Researcher: The target is the copper resistance protein CopC from an Anaerolineales bacterium: MNKRQLLLIGLFILVLASRPVRPALAHADLVTASPAPGAILTESPAQVSLTFSESVANGTIDLFEADFSRVAGVEPAEAGAAEGLAANLPELPVGIYTVQWAVVSDDGHSVSGSYAFEVRAPAGGGLATWLYWGIGLAVLGALWLQLRRVRQREDRAYGL

The starting minibinder has 64 residues: NEESLEEEKEREMERLMREGKRQMAEMEARKAAADSDDEEDEENFRRQKMQFAEQMFGKIAKLQ

Co-folded model of the target and the binder:
Amino acid sequence: MNKRQLLLIGLFILVLASRPVRPALAHADLVTASPAPGAILTESPAQVSLTFSESVANGTIDLFEADFSRVAGVEPAEAGAAEGLAANLPELPVGIYTVQWAVVSDDGHSVSGSYAFEVRAPAGGGLATWLYWGIGLAVLGALWLQLRRVRQREDRAYGL
Amino acid sequence: NEESLEEEKEREMERLMREGKRQMAEMEARKAAADSDDEEDEENFRRQKMQFAEQMFGKIAKLQ
Repeated sequence: MNKRQLLLIGLFILVLASRPVRPALAHADLVTASPAPGAILTESPAQVSLTFSESVANGTIDLFEADFSRVAGVEPAEAGAAEGLAANLPELPVGIYTVQWAVVSDDGHSVSGSYAFEVRAPAGGGLATWLYWGIGLAVLGALWLQLRRVRQREDRAYGL
Repeated sequence: NEESLEEEKEREMERLMREGKRQMAEMEARKAAADSDDEEDEENFRRQKMQFAEQMFGKIAKLQ
């Protein structure tokens, strides 16, 4: 076996050994959520989408307002994967919301949890936007005044 | 007759939900009485509400 073959075999083994290995999981854990825990949103989310560390069954999603009232109109949605759970949301007014979820893992264990997110009016949607347009108008106005000064010099030649 | 553990859990859950509603209303009333326009105070209050909700729903989750 030549040096190149040894290097290729060594590289292949190194690549195999360096592959990320996820820890062995005994039960379903929440891996990702959309909206994320603690998320601040500037528009109502269309759905809650959760991903678990293993396949889950009989999942439920409930949504609560800050006053602990249940949000009506939360309906099951297709998750797209056996590890997923999703629900379609109604339009949510500005406020703080708590997602409460529950699933059953394939081994029959029930797992549940909760997290919160906020729906907020667009921050500075009026103010930041108006500042941006105001600066743009000021720049255009300054340019127009400079051009007007040039034209006024030419106007002195002929009063047409 | 013995009361089922499930019925006891349901009563405790309902008690926690009522306590949460009452405490949240008190928090909002105190914030309104404070009459603060400071953006940092508003953000701190939102965080306080979120933490309280997470604490209460954490207790409810343990009953399940």

Where do they meet?

Modeller: The binder's two helices face target strands carrying Phe64, Ile96, Thr98, Gln100 and the Ser112–Glu118 stretch, plus loops carrying Ala66, Asp67, Phe68 and Arg120. Every structure and outcome here is computed, with nothing measured in a lab. Each step edits the incumbent, the best binder so far.

Researcher: How does Arg46→Glu + Glu54→Leu, in the second helix, change affinity?

Modeller: It probably lowers it sharply, and no reliable pose emerges. Arg46 forms a salt bridge with target Glu118, which glutamate would repel. Glu54, against target Ala116, changes too, so neither edit takes sole blame.

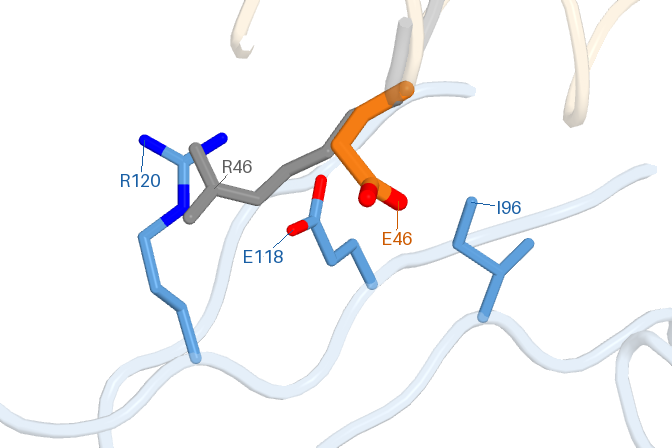
Arg46→Glu near target Ile96, Glu118 and Arg120, with the old side chain gray, the new orange and target residues blue. Dashes in these pictures mark polar contacts in a single prediction; the text follows the consensus of the predictions, so the two can differ.

Researcher: How would you describe the impact of Glu8→Ala?

Modeller: Negligible, most likely. Neither side chain at this first-helix position keeps contact with the target. The incumbent stays.

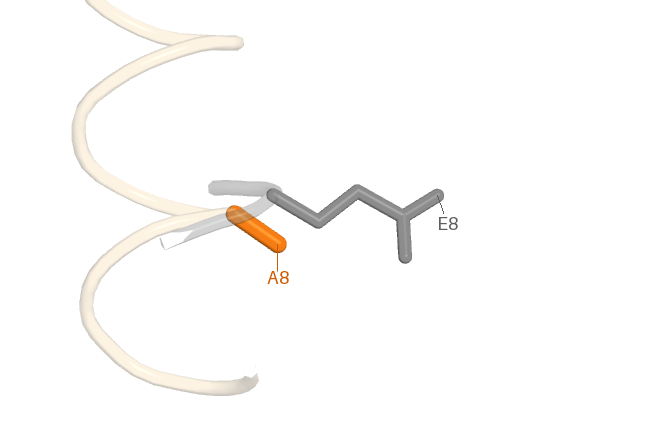
Glu8→Ala, with no target residue close enough to draw.

Researcher: If I introduce Arg46→Phe + Met56→Phe, does binding go down?

Modeller: Yes, the predicted drop is large, with no dependable placement. Phenylalanine cannot replace Arg46's salt bridge, though altering Met56, which rests on target Phe68, may also contribute.

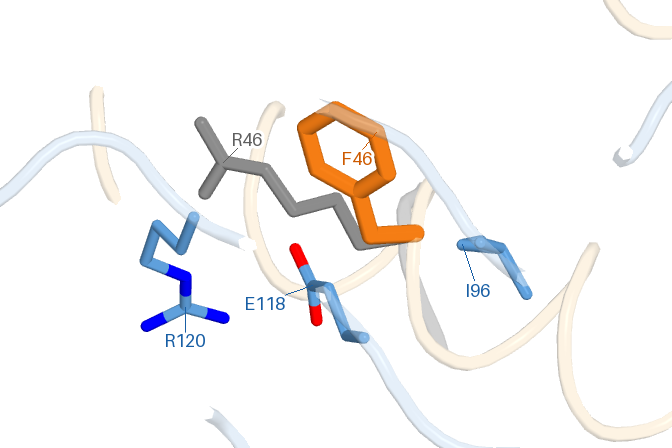
Arg46→Phe near target Ile96, Glu118 and Arg120.

Researcher: What does Met13→Lys + Lys62→Ala do to affinity?

Modeller: It probably raises it, making this the incumbent. Neither position, one in each helix, steadily touches the target before or after. Binder Met24 gains contact with target Phe68, but the cause is unclear.

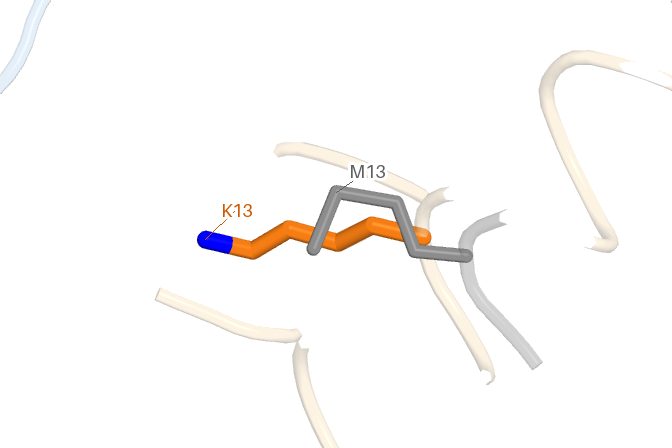
Met13→Lys, with no target residue within drawing range.

Researcher: What is the impact of Phe52→Leu?

Modeller: Negative, most likely, so it is dropped. Phe52 lies against target Phe68, and the smaller leucine apparently falls short. Binder Met24 also loses Phe68, and binder Ala61 loses target Gly113.

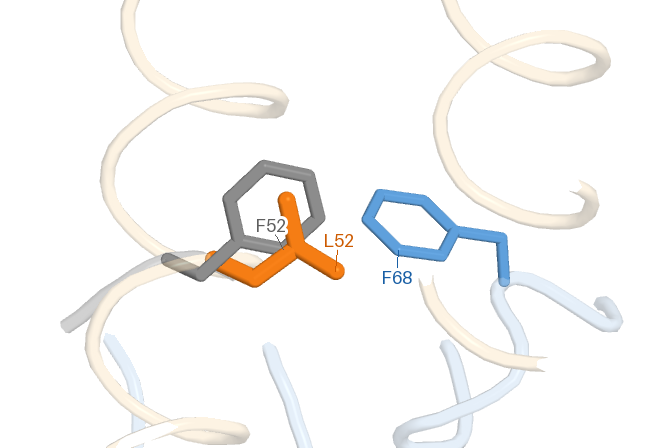
Phe52→Leu beside target Phe68.

Researcher: Does binding go down with Gln64→Thr, at the binder's tail?

Modeller: No, it is predicted to hold about steady. Glutamine rests on target Ser112, while threonine only grazes that residue and Ala102, suggesting this contact matters little. The incumbent stays.

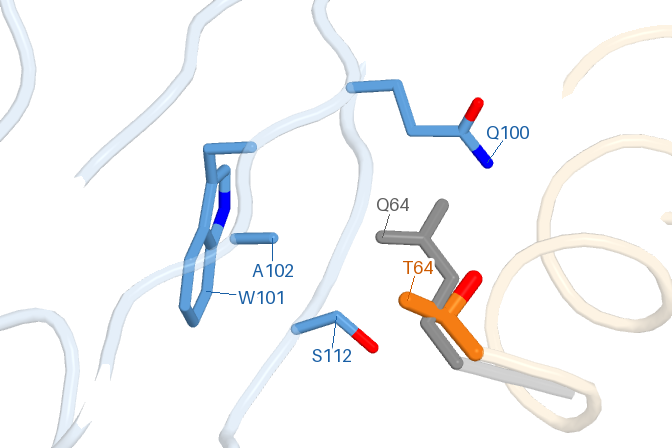
Gln64→Thr near target Gln100, Trp101, Ala102 and Ser112.

Researcher: How does Met24→Pro + Arg46→Lys change affinity?

Modeller: It probably falls steeply, leaving no trustworthy pose. Proline may disrupt the first helix where Met24 meets target Ala66 and Phe68. Lysine keeps the charge but lacks arginine's reach and forked tip for engaging target Glu118. Either could be responsible.

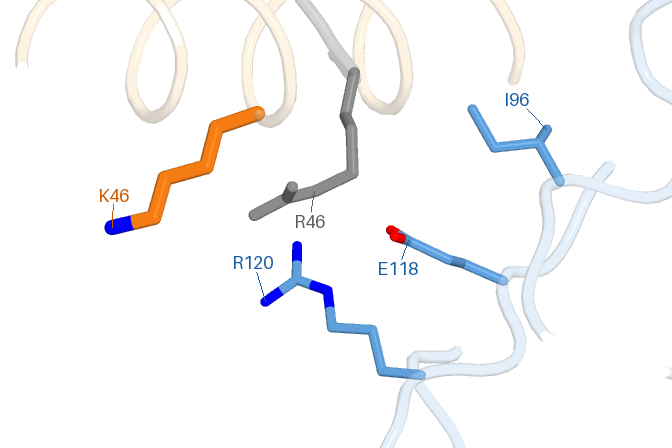
Arg46→Lys overlaid on the earlier pose, near target Ile96, Glu118 and Arg120.

Researcher: How would you describe the impact of Phe52→Leu + Met56→Tyr?

Modeller: Positive, most likely, and both edits carry forward. Leu52 only brushes target Phe68, while Tyr56 takes over methionine's contact with that ring. Since Leu52 alone scores as a loss, tyrosine probably supplies the gain, perhaps through aromatic packing.

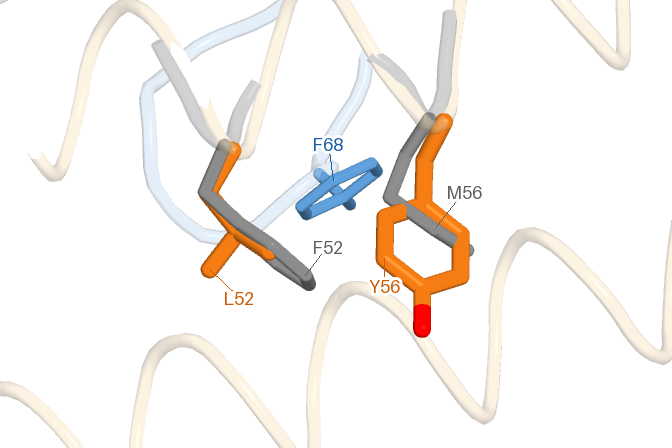
Met56→Tyr and Phe52→Leu beside target Phe68.

Researcher: If I introduce Glu54→Phe + Tyr56→Arg, does binding go down?

Modeller: Yes, it is expected to plunge, and the pose becomes uncertain. A charge replaces the ring against target Phe68, while a bulky group replaces Glu54 beside target Ala116. Their effects cannot be separated.

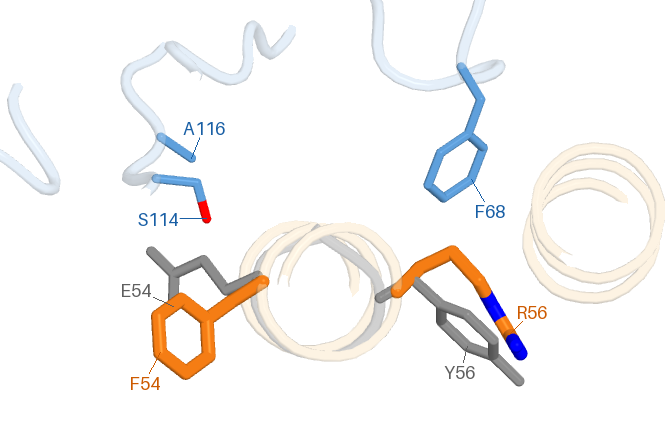
Tyr56→Arg and Glu54→Phe near target Phe68, Ser114 and Ala116.

Researcher: How does Glu54→Leu + Phe57→Trp change affinity?

Modeller: It probably lowers it, so the incumbent stays. Leu54 keeps target Ala116 and adds Tyr115. Trp57 retains phenylalanine's packing on target Phe64, Phe68 and Thr98 and adds Gln100, but loses the backbone hydrogen bonds to Gln100 and Ser114. Binder Ala61 also leaves target Ser112 and Gly113. The extra bulk may shift the helix.

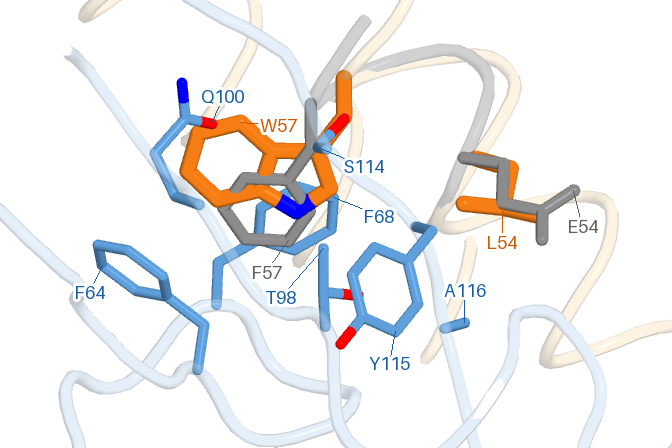
Phe57→Trp and Glu54→Leu among target Phe64, Phe68, Thr98, Gln100, Ser114, Tyr115 and Ala116.

Researcher: What is the impact of Leu52→Gln + Ile60→Arg?

Modeller: Strongly negative, most likely, with no convincing pose. Leu52 and Ile60 only skim target Phe68 and Gln100, respectively, so their contacts explain little. Polar replacements might disturb the binder's own packing.

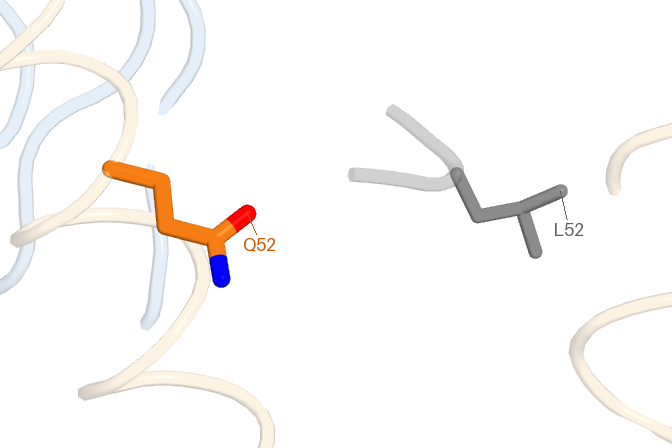
Leu52→Gln overlaid on the earlier pose, with no target residue near enough to draw.

Researcher: Does binding go down with Arg46→Lys + Phe57→Arg?

Modeller: Yes, steeply in the prediction, which finds no settled pose. Arginine's bridge to target Glu118 is altered, and a charge replaces the ring nestled against target Phe64 and Phe68, where burial would be costly.

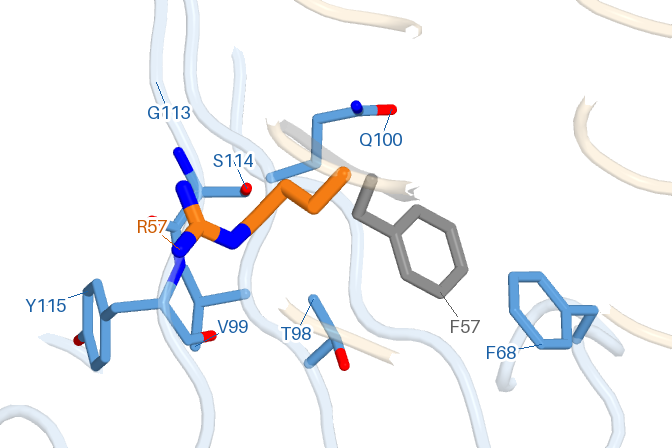
Phe57→Arg overlaid on the earlier pose, near target Phe68, Thr98, Gln100 and Ser114.

Researcher: How does Arg15→Lys + Met50→Leu change affinity?

Modeller: It probably lowers it, and neither is kept. Position 15 has no lasting target contact either way. Met50 spans target Ile96, Ala116 and Phe117, whereas the shorter, branched leucine reaches only Ile96, making it the likelier cause.

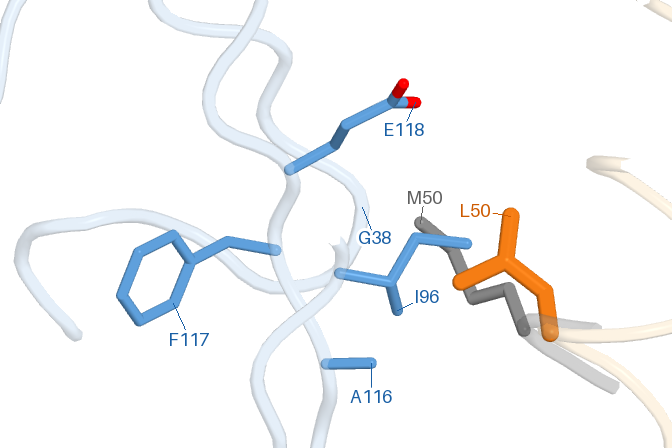
Met50→Leu near target Ile96, Ala116 and Phe117.

Researcher: How would you describe the impact of Lys13→Met + Glu54→Asp?

Modeller: Negative, most likely. The shorter aspartate loses target Ala116 and just grazes Ser114. Position 13 still makes no steady contact, but reverting it undoes part of an earlier successful pair, so both edits remain suspects.

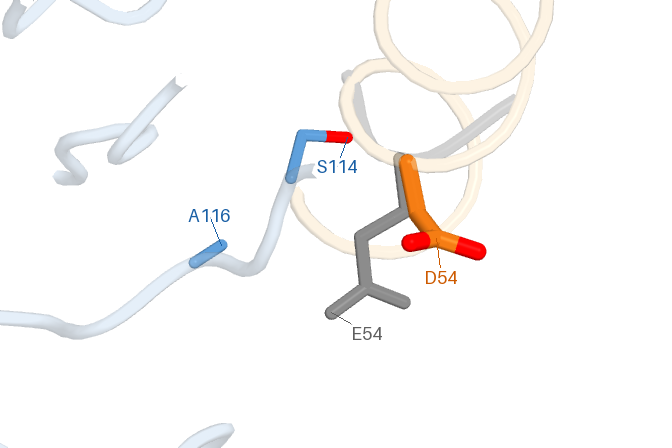
Glu54→Asp near target Ser114 and Ala116.

Researcher: If I introduce Arg46→Lys + Tyr56→Leu, does binding go down?

Modeller: Yes, a large drop is predicted, without a credible pose. Leucine removes the ring against target Phe68, and lysine may bridge to target Glu118 less well. Every Arg46 replacement so far fares badly, though always alongside another edit.

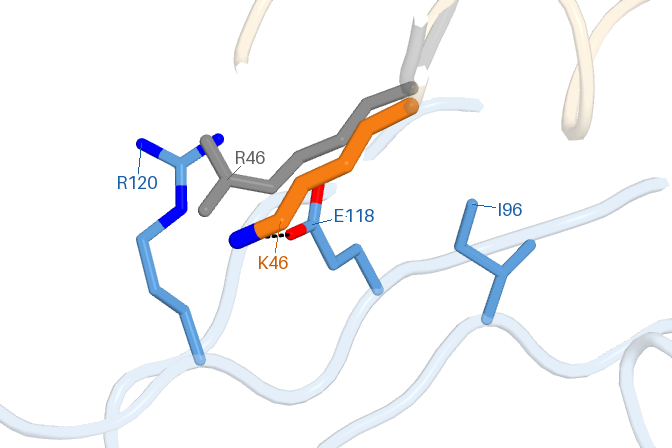
Arg46→Lys near target Ile96, Glu118 and Arg120.

Researcher: How does Phe57→His change affinity?

Modeller: It probably raises it, and becomes the incumbent. Histidine preserves the packing on target Phe64, Phe68 and Thr98 and the backbone hydrogen bonds to Gln100 and Ser114. It adds a further hydrogen bond to Gln100, so a polar ring seems to suit this partly polar spot.

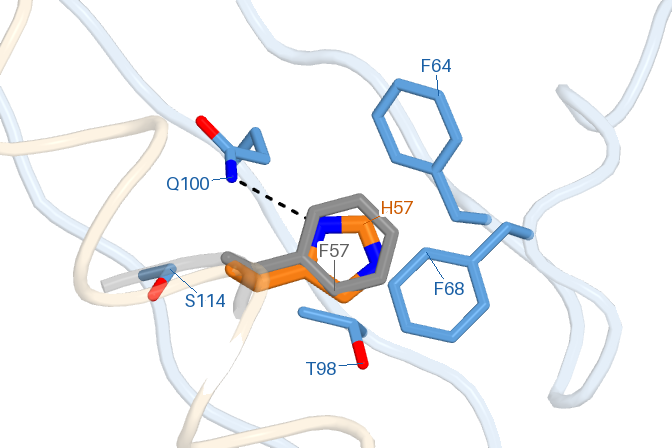
Phe57→His among target Phe64, Phe68, Thr98, Gln100 and Ser114.

Researcher: What is the impact of His57→Leu?

Modeller: Very negative, most likely. Leucine touches the same packing partners but loses the added bond to target Gln100 and the backbone bond to Ser114. Binder Met17 leaves target Phe64, and new contacts from binder Lys21 and Glu54 don't compensate. Phenylalanine also lacks that added bond, so a flat ring probably matters too.

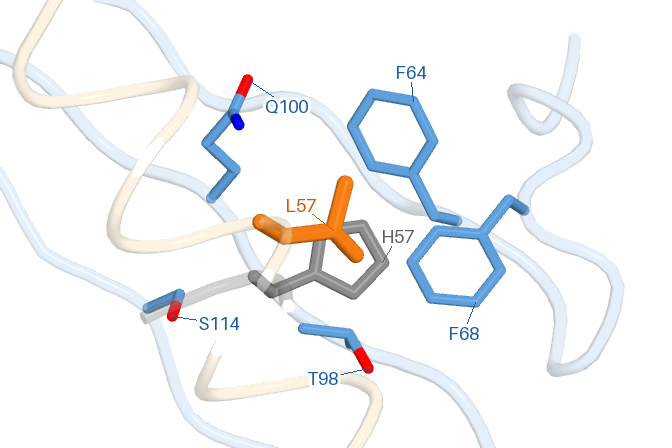
His57→Leu among target Phe64, Phe68, Thr98, Gln100 and Ser114.

Researcher: Does binding go down with His57→Arg + Gln64→Glu?

Modeller: Yes, it is predicted to fall heavily, with no secure placement. Arginine may be too long and charged for histidine's niche. The tail, only lightly touching target Gln100 and Ser112, also gains a charge, so the cause isn't isolated.

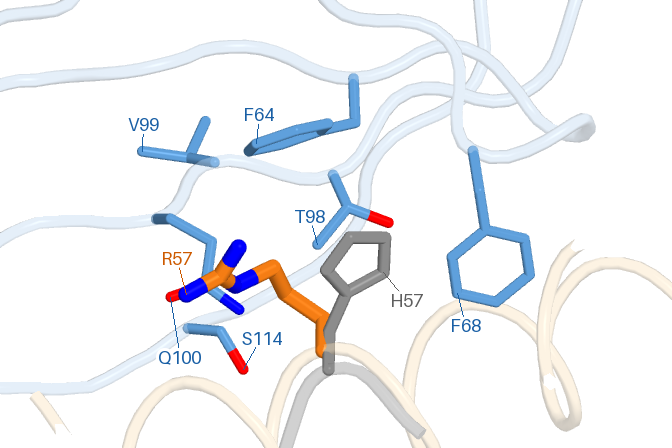
His57→Arg overlaid on the earlier pose, near target Phe64, Phe68, Thr98 and Gln100.

Researcher: How does Glu2→Ser + Met24→His change affinity?

Modeller: It probably raises it, and both are kept. Position 2 stays clear of the target. His24 retains target Ala66 and adds Asp67, a plausible neighbor for a polar ring. Binder Lys21 gains target Phe68, while Met50 loses target Phe117. Neither edit is tested alone.

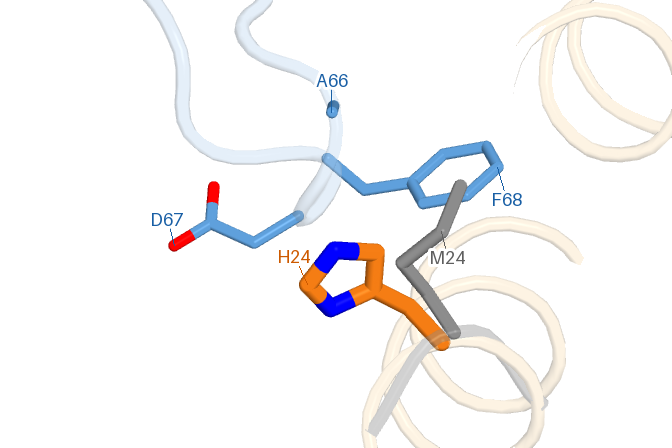
Met24→His near target Ala66, Asp67 and Phe68.

Researcher: Which design is best overall?

Modeller: That one, with a confidently modelled interface and much better predicted binding than the start. It carries Glu2→Ser + Met13→Lys + Met24→His + Phe52→Leu + Met56→Tyr + Phe57→His + Lys62→Ala: NSESLEEEKEREKERLMREGKRQHAEMEARKAAADSDDEEDEENFRRQKMQLAEQYHGKIAALQ

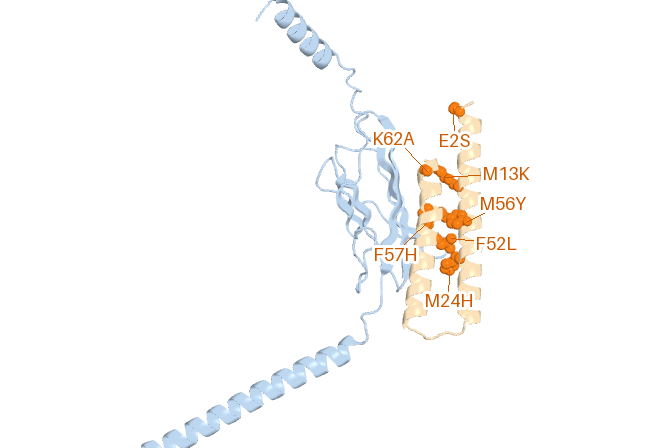
The final complex, target pale blue and binder pale orange, with side chains that differ from the start as orange spheres.

Researcher: What does this target want from a binder?

Modeller: The predictions favor surrounding target Phe68 with binder Met17, Lys21, Leu52 and Tyr56. Binder position 57 has the clearest preference: a compact ring, best as histidine, that packs on target Phe64, Phe68 and Thr98 and hydrogen-bonds to Gln100.

Paired edits suggest keeping Arg46 for target Glu118, long, flexible Met50 across target Ile96 and Ala116, Glu54 beside them, and His24 at the target's Ala66–Asp67 loop. Binder Glu43 bridges to target Arg120 but is untested.

The predictions disfavor leucine at 57, and leucine at 52 without Tyr56. Less certainly, they argue against replacing Arg46, even with lysine, against tryptophan at 57, arginine at 56, 57 or 60, and proline at 24.